# Fitting a minibinder to a GUN4-like domain

A tyrosine sits in a surface loop of the GUN4-like domain-containing protein from Cyanophyceae, offering a binder both an aromatic ring to lean on and a hydroxyl for hydrogen bonds. This protein is the target for a helical minibinder of 73 residues. Every structure and binding effect described here is predicted by computation, and none is measured in a laboratory.

Target sequence: MDYTRLRDLLAAGEWKEANEETNRVILAVAGREKEAWLDNESIDSFPCEGLRIIDQLWVKYSNGYFGFSVQKLIYQSLGGTRLYDGKIWQAFCDRVGWRNTKGWILIKDVVFSRKAPLAHLPIFTQTEMGPFFYTTPGRTGGGFVTEKEEKERNGREVLGVRECILFFSRVNNCRM

Starting binder: QKLKILSSSKLTKKQKKYLKAINRLLSAVIKNSEDDEHFFKNLSTVKDTFTNLLPGVDGLFDSFYEEWKKSKQ

In silico complex, binder last:
């Protein structure tokens, strides 16, 4: 895998483009670019070398401010595990700015700058129109939003909780 | 520097892990905060995350504010 584009974007402070390239590289490393999403197995077996290189680039060029390993430290310190806990997830999102006084943020609300909260980036998204996970009472157990529901929201949702929690478990298992 | 106030030989394995995490996160906050408001918001994030996990760390946060003020000069 060639990480040069990701490195150059991070070195230039192009945070939005670096986040998009990070999502692309993650899919490519997992062999899932065609599907444009990660299943549980792909996350649980994600190559540690690739994950470590991506994180080291984010950490280096943000002076330790961003990165999956920084997010994982906060999540674990709040008691976060592989198992979803709504209070812990809410507390984590409050800390990293994925939740505010209006609720969980949308993709348009992501802050792609150094003025973002600590550990705000990277934010894992699968596609612009791709699945995102939303823990909403009254929905079918917090599954992915359907294409019809996405169109009705007139906007993009932030990352699925499942993918984030599984990915933090993988980061931990890679000793990051 | 002030992270050595707590004797590492008296800390549990879990407390040593939290101490390393705090040090890493506070270093990032000092290096990357742009103004006082940004600094205190980030500091609050670290404090709220770790407040009840390590005894005797309150004075550490004051030391990091002084270090941050120096770094902006």
């Amino acid at each position: 895998m060639d990480y040069t584009r990701l490195r150059d974007l991070l070195a230039a402070g192009e945070w939005k483009e670096a986040n998009e390239e990070t999502n692309r590289v993650i899919l490519a490393v997992a062999g899932r670019e065609k599907e444009a999403w990660l299943d549980n197995e792909s996350i649980d077996s994600f190559p540690c070398e690739g994950l470590r290189i991506i994180d080291q680039l984010w950490v280096k060029y943000s002076n330790g401010y961003f990165g999956f390993s920084v997010q994982k430290l906060i999540y674990q310190s709040l008691g976060g595990t592989r198992l979803y806990d709504g209070k812990i997830w809410q507390a984590f999102c409050d800390r990293v700015g994925w939740r505010n006084t209006k609720g969980w943020i949308l993709i348009k609300d992501v802050v792609f700058s150094r003025k973002a909260p600590l550990a705000h980036l990277p934010i894992f998204t699968q596609t612009e129109m791709g699945p995102f996970f939303y823990t909403t009472p009254g929905r079918t157990g917090g599954g992915f939003v359907t294409e019809k529901e996405e169109k009705e929201r007139n906007g993009r949702e932030v990352l699925g909780v499942r993918e984030c929690i599984l990915f933090f478990s993988r980061v931990n298992n890679c000793r990051m | 520097q002030k992270l050595k106030i707590l004797s590492s030989s008296k800390l549990t394995k879990k407390q040593k892990k939290y101490l390393k995490a705090i040090n890493r996160l506070l270093s990032a906050v000092i290096k990357n905060s742009e103004d006082d408001e940004h600094f205190f918001k980030n500091l609050s994030t670290v404090k709220d995350t770790f407040t009840n996990l390590l005894p005797g760390v309150d004075g550490l946060f004051d030391s990091f504010y002084e270090e941050w003020k120096k770094s902006k000069q």

That tyrosine is the target's Tyr65. The site also includes a loop running from Arg114 to Leu118, a helix bearing Ser69, Leu73, Ile74, Ser77 and Leu78, and the helical residues Asp94 and Arg95. The binder meets this surface mainly with its second and third helices. Each design is made from, and compared with, the best one so far, called the parent sequence.

## Arg24Ile and Leu25Glu

What happens when the binder's second helix takes Arg24Ile and Leu25Glu?

Predicted affinity is far lower, so the parent sequence stays. The binder's Arg24 hydrogen-bonds to the target's Ser69 and rests against Leu73, whereas isoleucine only grazes Asn63 and Gly64. Binder Leu25 lies against target Leu118, while glutamate meets Val70 instead. Losing a hydrogen bond and putting a charge among nonpolar side chains are both plausible costs, though their shares cannot be separated.

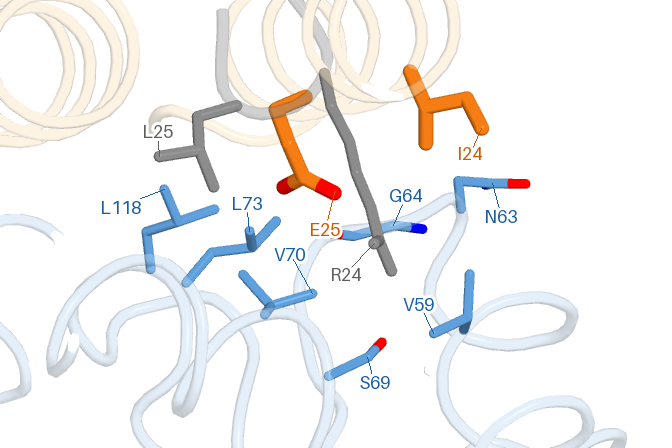
Arg24Ile and Leu25Glu near target Ser69, Val70, Leu73 and Leu118, with old side chains gray, new ones orange and target residues blue. Each close-up shows one of several predicted models, with close polar atoms joined by dashes; only those that persist from model to model count as bonds in the text.

## Asn32Gly and Phe50Gln

How does the binder fare with Asn32Gly in its second helix and Phe50Gln in its third?

It has much lower predicted affinity, and neither replacement is kept. In the parent sequence, Asn32 hydrogen-bonds to the target's Arg114 and to the backbone of Ser62 and Asn63, while touching Tyr65. Binder Phe50 covers target Ser77. The variant cannot be placed reliably on the target, so its contacts are unknown. Glycine has no side chain to make those bonds and tends to loosen helices, which may contribute.

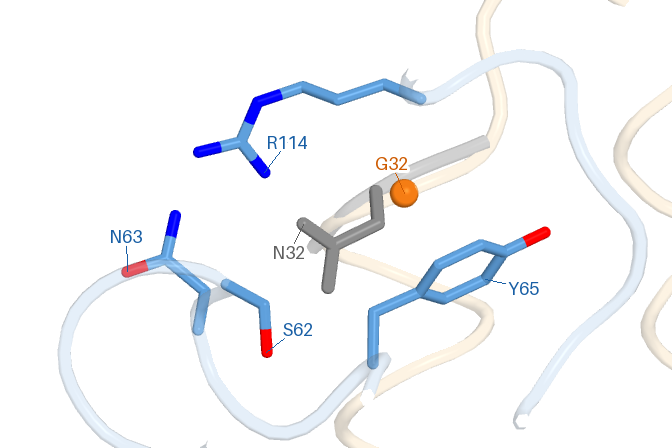
Asn32Gly, overlaid on the parent's pose, beside target Ser62, Asn63, Tyr65 and Arg114.

## Arg24Phe and Asn32Tyr

What comes of two aromatic replacements in the second helix, Arg24Phe and Asn32Tyr?

The result is lower predicted affinity, and the design is set aside. Phenylalanine at binder position 24 settles against the target's Val59 and Gly64, giving up the bond to Ser69. The binder's Tyr32 stays well engaged, hydrogen-bonding to target Asn63 and the backbone of Tyr61 and Ser62, and lying against Tyr65 and Arg114. The missing arginine could explain the decline, but so could the extra bulk at position 32.

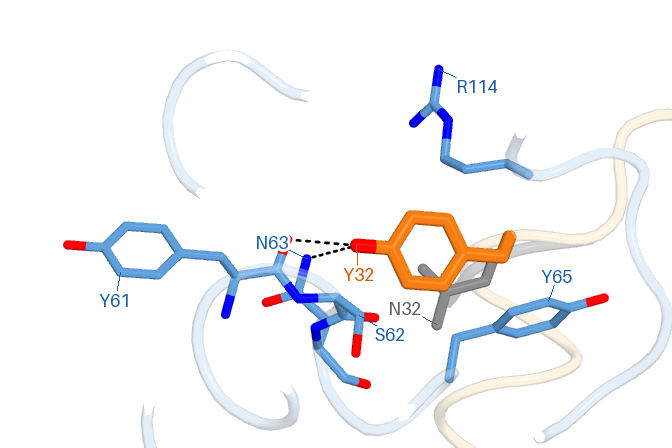
Asn32Tyr among target Tyr61, Ser62, Asn63, Tyr65 and Arg114.

## Lys31His and Asn42Val

Where do Lys31His in the second helix and Asn42Val in the third leave the design?

They leave predicted affinity far lower, and both are dropped. Binder Lys31 only brushes target Asn63, but binder Asn42 sits against target Tyr65 and hydrogen-bonds to it and to the backbone of Leu118. Valine's side chain cannot bridge the two target loops in this way. That is a likely cause, although the variant yields no dependable model of the complex.

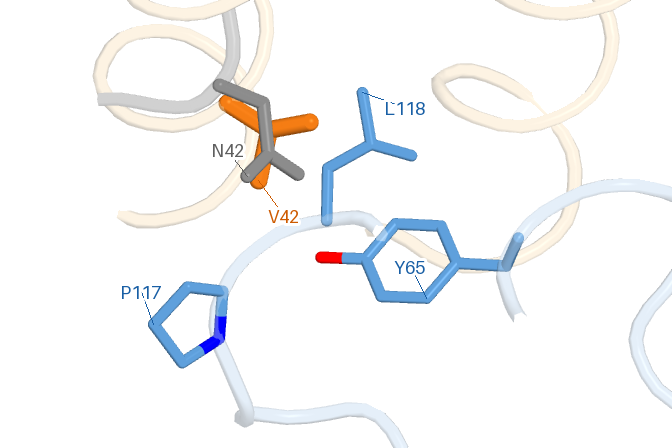
Asn42Val with target Tyr65, Pro117 and Leu118.

## Ala28Leu, Glu34Arg and Leu53Phe

What is the effect of Ala28Leu in the second helix, together with the loop replacements Glu34Arg and Leu53Phe?

Predicted affinity falls steeply, and the parent sequence stands. Its Ala28 fits against target Gly64, its Glu34 against target Lys115, and its Leu53 against target Ser77. How the variant would sit is uncertain. Leucine may be too large for so close an approach to the target's backbone, and arginine may repel the lysine.

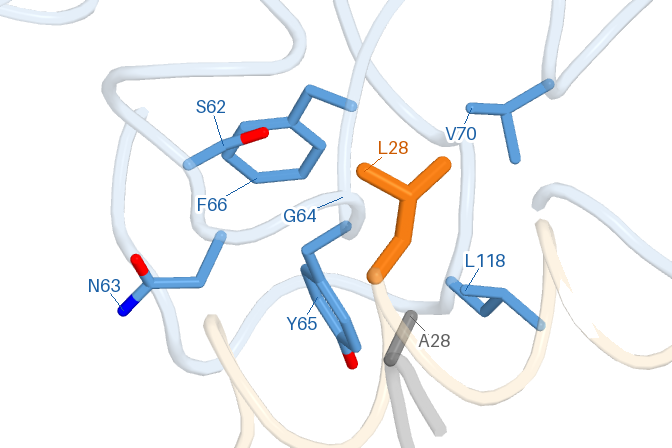
Ala28Leu, superimposed on the parent's pose, near target Asn63, Gly64, Tyr65, Val70 and Leu118.

## Gln15Glu, His38Gln and Lys41Tyr

How does the design respond to Gln15Glu in the second helix, with His38Gln and Lys41Tyr in the third?

Predicted affinity is higher, and all three enter the parent sequence. The binder's Gln38 retains histidine's contact with target Lys115 and its hydrogen bonds to Tyr65 and the Ala116 backbone, then adds a bond to the Arg114 backbone. Binder Lys41 has no lasting partner, but tyrosine there lies against target Pro117 and hydrogen-bonds to the Asp94 backbone. Aromatic rings often pair well with proline, so either third-helix replacement could be helping. Binder position 15 makes no consistent contact in either form.

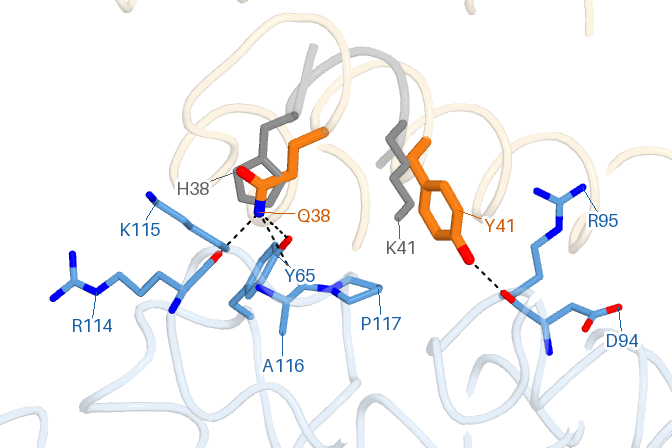
His38Gln and Lys41Tyr with target Tyr65, Asp94, Arg114, Lys115, Ala116 and Pro117.

## Leu53Lys and Phe64Tyr

What follows from Leu53Lys in a binder loop and Phe64Tyr in the fourth helix?

This pair gives higher predicted affinity and is carried forward. Binder Leu53 rests on target Ser77, which lysine only skims, and binder position 64 has no regular contact before or after. Elsewhere, binder Leu25 reaches target Ile74, and binder Ser44 hydrogen-bonds to target Arg95. Lysine may suit a partly exposed loop, but the contacts at the replaced positions do not explain the gain.

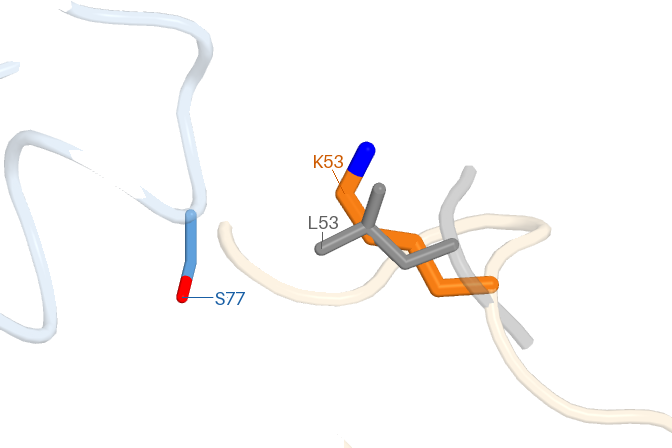
Leu53Lys beside target Ser77.

## Tyr41Lys, Thr45Gln and Thr49Ile

What do Tyr41Lys, Thr45Gln and Thr49Ile, all in the third helix, do together?

Predicted affinity is about the same, so the parent sequence is retained. Returning binder position 41 to lysine gives up the contacts with target Asp94 and Pro117, and binder Gln38 loses its bonds to target Tyr65 and Ala116.

On the other hand, where binder Thr45 simply touches target Arg95, glutamine hydrogen-bonds to the backbone of Arg95 and Leu118 and lies along Pro117 and Leu118. Isoleucine at binder position 49 keeps threonine's contacts with target Ile74 and Leu78, and trades Ser77 for Arg95. The gains and losses may roughly cancel.

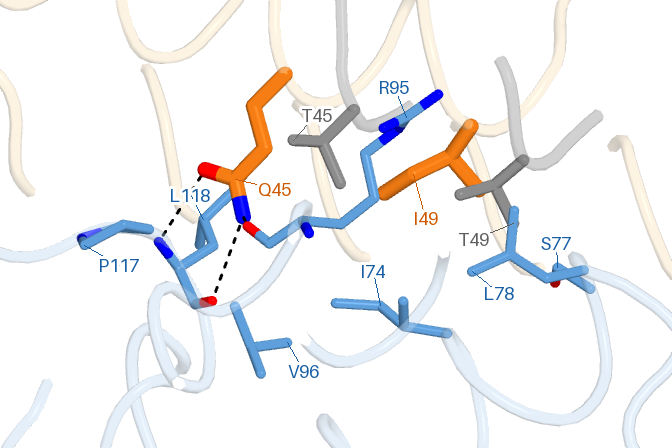
Thr49Ile and Thr45Gln with target Ile74, Leu78, Arg95, Pro117 and Leu118.

## Ala28Gly, Asn32Phe and Val46Ala

How do Ala28Gly and Asn32Phe in the second helix, plus Val46Ala in the third, affect the binder?

Much lower predicted affinity rules this design out. No trustworthy bound arrangement emerges, leaving only the old contacts to reason from. Phenylalanine cannot reproduce the hydrogen bonds from binder Asn32 to target Arg114 and the Asn63 backbone. Glycine removes the methyl group that meets target Gly64. Binder Val46 hardly reaches target Leu118, though shortening it might disturb the binder's own fold.

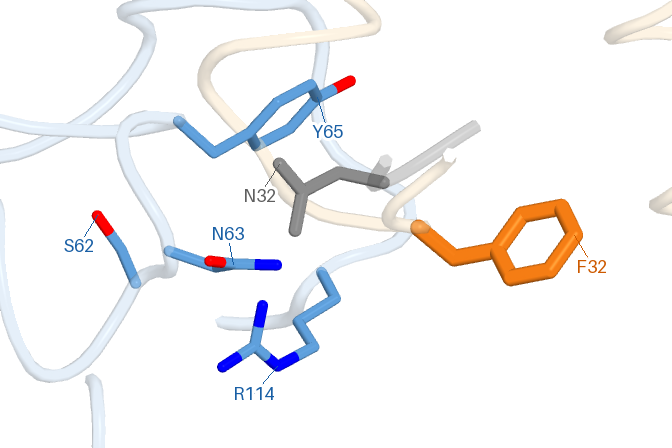
Asn32Phe, placed on the parent's pose, with target Ser62, Asn63, Tyr65 and Arg114.

## Gln38His and Lys53Leu

What if Gln38His and Lys53Leu restore two of the starting residues?

Predicted affinity is far lower, and the parent sequence keeps Gln38 and Lys53. In the third helix, histidine bonds to the backbone of target Lys115 in place of glutamine's bonds to Tyr65, Arg114 and Ala116. In the loop, leucine again rests on target Ser77. Farther away, binder Arg24 loses its bond to target Ser69, and binder Ala21 and Leu25 leave target Leu73. These distant changes suggest that the pair alters how the binder is seated.

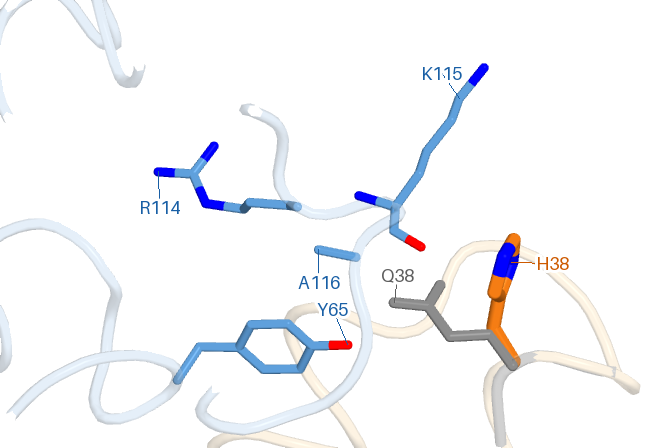
Gln38His next to target Tyr65, Arg114, Lys115 and Ala116.

## Leu43Tyr and Thr49Ile

How does a third helix carrying Leu43Tyr and Thr49Ile compare?

With higher predicted affinity, this design becomes the parent sequence. Binder Ile49 keeps threonine's contacts with target Ile74, Ser77 and Leu78 and adds Arg95. A larger nonpolar side chain plausibly suits this mostly hydrocarbon patch. Binder Leu25 and Val29 also gain contact with target Leu118, although binder Tyr41 loses its bond to target Asp94, and binder Gln38 lets go of target Lys115 and Ala116.

Binder position 43 has no persistent target contact as either residue, but it could act through the fold, so isoleucine cannot take sole credit.

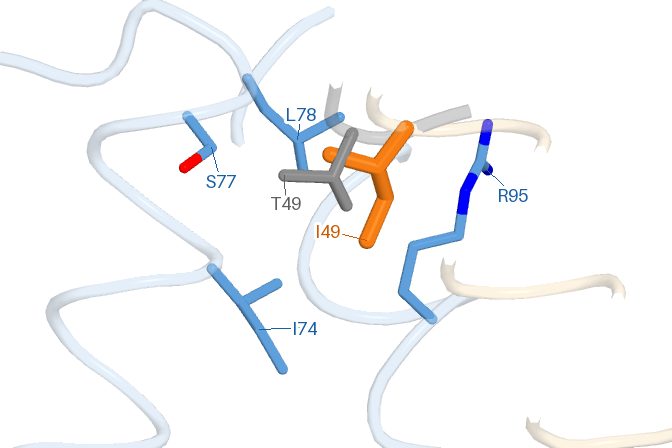
Thr49Ile with target Ile74, Ser77, Leu78 and Arg95.

## Gln38His and Val57Ser

What happens when Gln38His is paired with Val57Ser in the fourth helix?

Predicted affinity comes out lower, and neither is adopted. Histidine at binder position 38 makes the same hydrogen bonds as glutamine, to target Tyr65 and the Arg114 backbone. Binder position 57 has no stable contact with the target either way. The contacts leave this result unexplained.

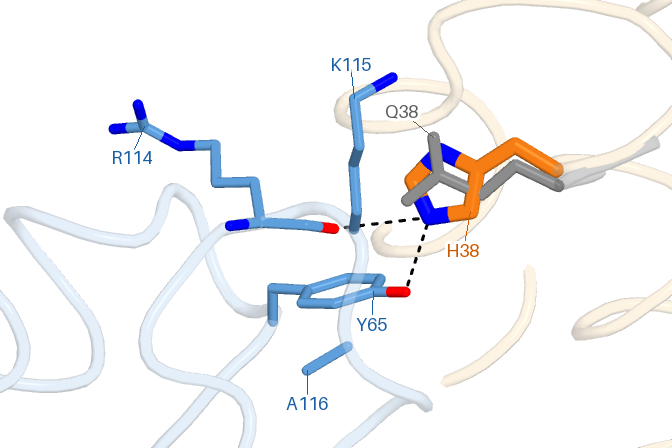
Gln38His shown with target Tyr65, Arg114, Lys115 and Ala116.

## Tyr18Asn and Ala21Met

What do Tyr18Asn and Ala21Met bring to the second helix?

They bring far lower predicted affinity and are discarded. Asparagine loses the light touch of binder Tyr18 on target Ser77. Binder Ala21 sits against target Leu73, yet the longer methionine scarcely meets it. Binder Arg24 also loses its bond to target Ser69, and binder Leu25 parts from target Leu73 and Ile74. One reading is that methionine props the two helices apart, though the lost tyrosine may matter too.

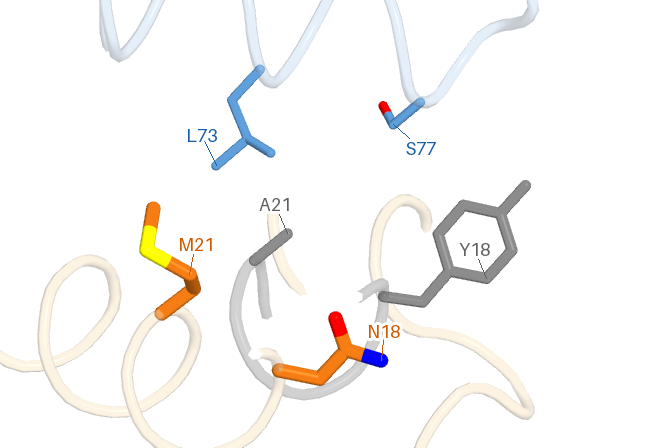
Ala21Met and Tyr18Asn near target Leu73 and Ser77.

## Tyr18Leu, Phe50Ser and Lys53His

What is the result of Tyr18Leu in the second helix, Phe50Ser in the third and Lys53His in the following loop?

Predicted affinity drops a long way, leaving the parent sequence in place. All three original residues lie near target Ser77. Leucine grazes it as tyrosine does, and histidine keeps the backbone hydrogen bond that lysine now makes, but serine loses phenylalanine's contact. Binder Arg24 also releases target Ser69, and binder Leu25 leaves target Ile74 and Leu118. Removing the Phe50 ring is a reasonable suspect, though it is never tested alone.

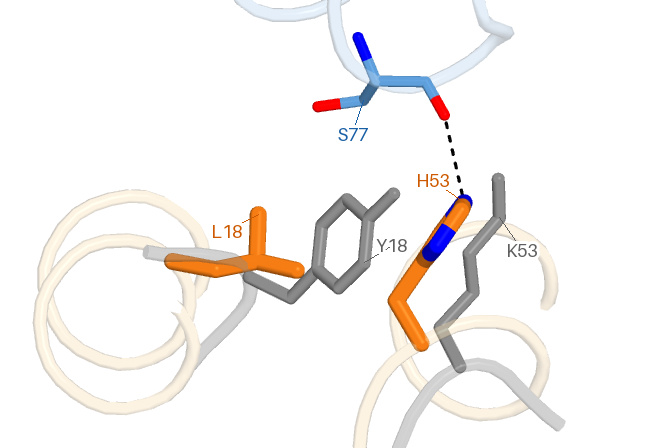
Lys53His and Tyr18Leu around target Ser77.

## Ala28Tyr, Val29Ala and Thr45His

How does the binder do with Ala28Tyr and Val29Ala in its second helix and Thr45His in its third?

Its predicted affinity is much lower, and the replacements are not kept. In the parent sequence, Ala28, Val29 and Thr45 meet the target's Gly64, Leu118 and Arg95, respectively. The variant's placement is too uncertain to read contacts from. Tyrosine probably crowds the target loop at Gly64, while alanine would offer Leu118 less surface than valine does.

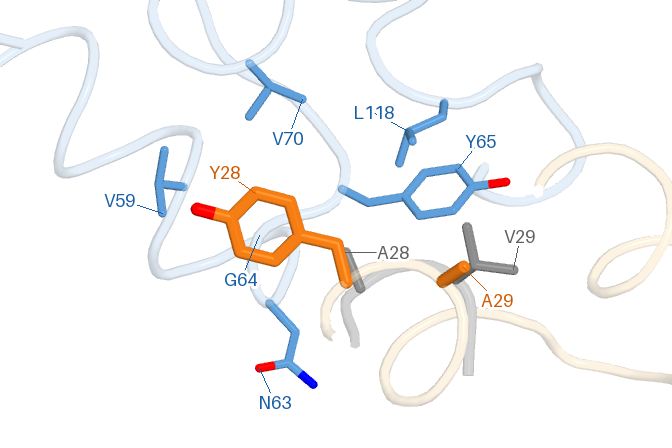
Ala28Tyr and Val29Ala with target Val59, Gly64, Tyr65, Val70 and Leu118.

## The resulting binder

The best design overall is the one that introduces Leu43Tyr and Thr49Ile, inheriting Gln15Glu, His38Gln, Lys41Tyr, Leu53Lys and Phe64Tyr. Its predicted affinity is far higher than the starting binder's, and its interface is modelled with confidence.

Final binder: QKLKILSSSKLTKKEKKYLKAINRLLSAVIKNSEDDEQFFYNYSTVKDIFTNKLPGVDGLFDSYYEEWKKSKQ

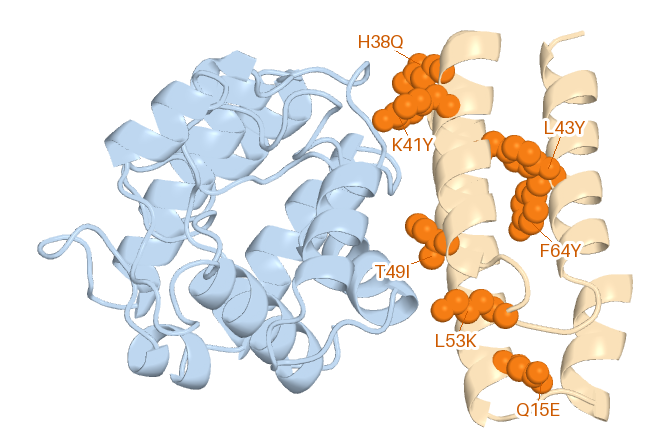
The whole final complex, with the target pale blue, the binder pale orange and side chains that differ from the start as orange spheres.

## What this target wants from a binder

Around the target's Tyr65, the predictions favor amide side chains at binder positions 32, 38 and 42. Each contacts the tyrosine while hydrogen-bonding to the backbone of a target loop.

Across the target's Leu73, Ile74, Leu78 and Leu118, they favor nonpolar partners: the binder's Leu25, Val29 and Ile49. Alanine appears to suit binder positions 21 and 28, where space looks tight. At the edges, the favored design sets Arg24 by target Ser69, Tyr41 on target Pro117, and Phe50 and Lys53 by target Ser77. Its Glu34 and Asp48 form salt bridges with target Lys115 and Arg95, respectively.

The predictions disfavor designs that replace the binder's amides or Arg24, add bulk at position 21 or 28, put glycine at 28, place a negative charge at 25, or make position 50 polar. Because the replacements always come in groups, each of these preferences is an inference from combined changes.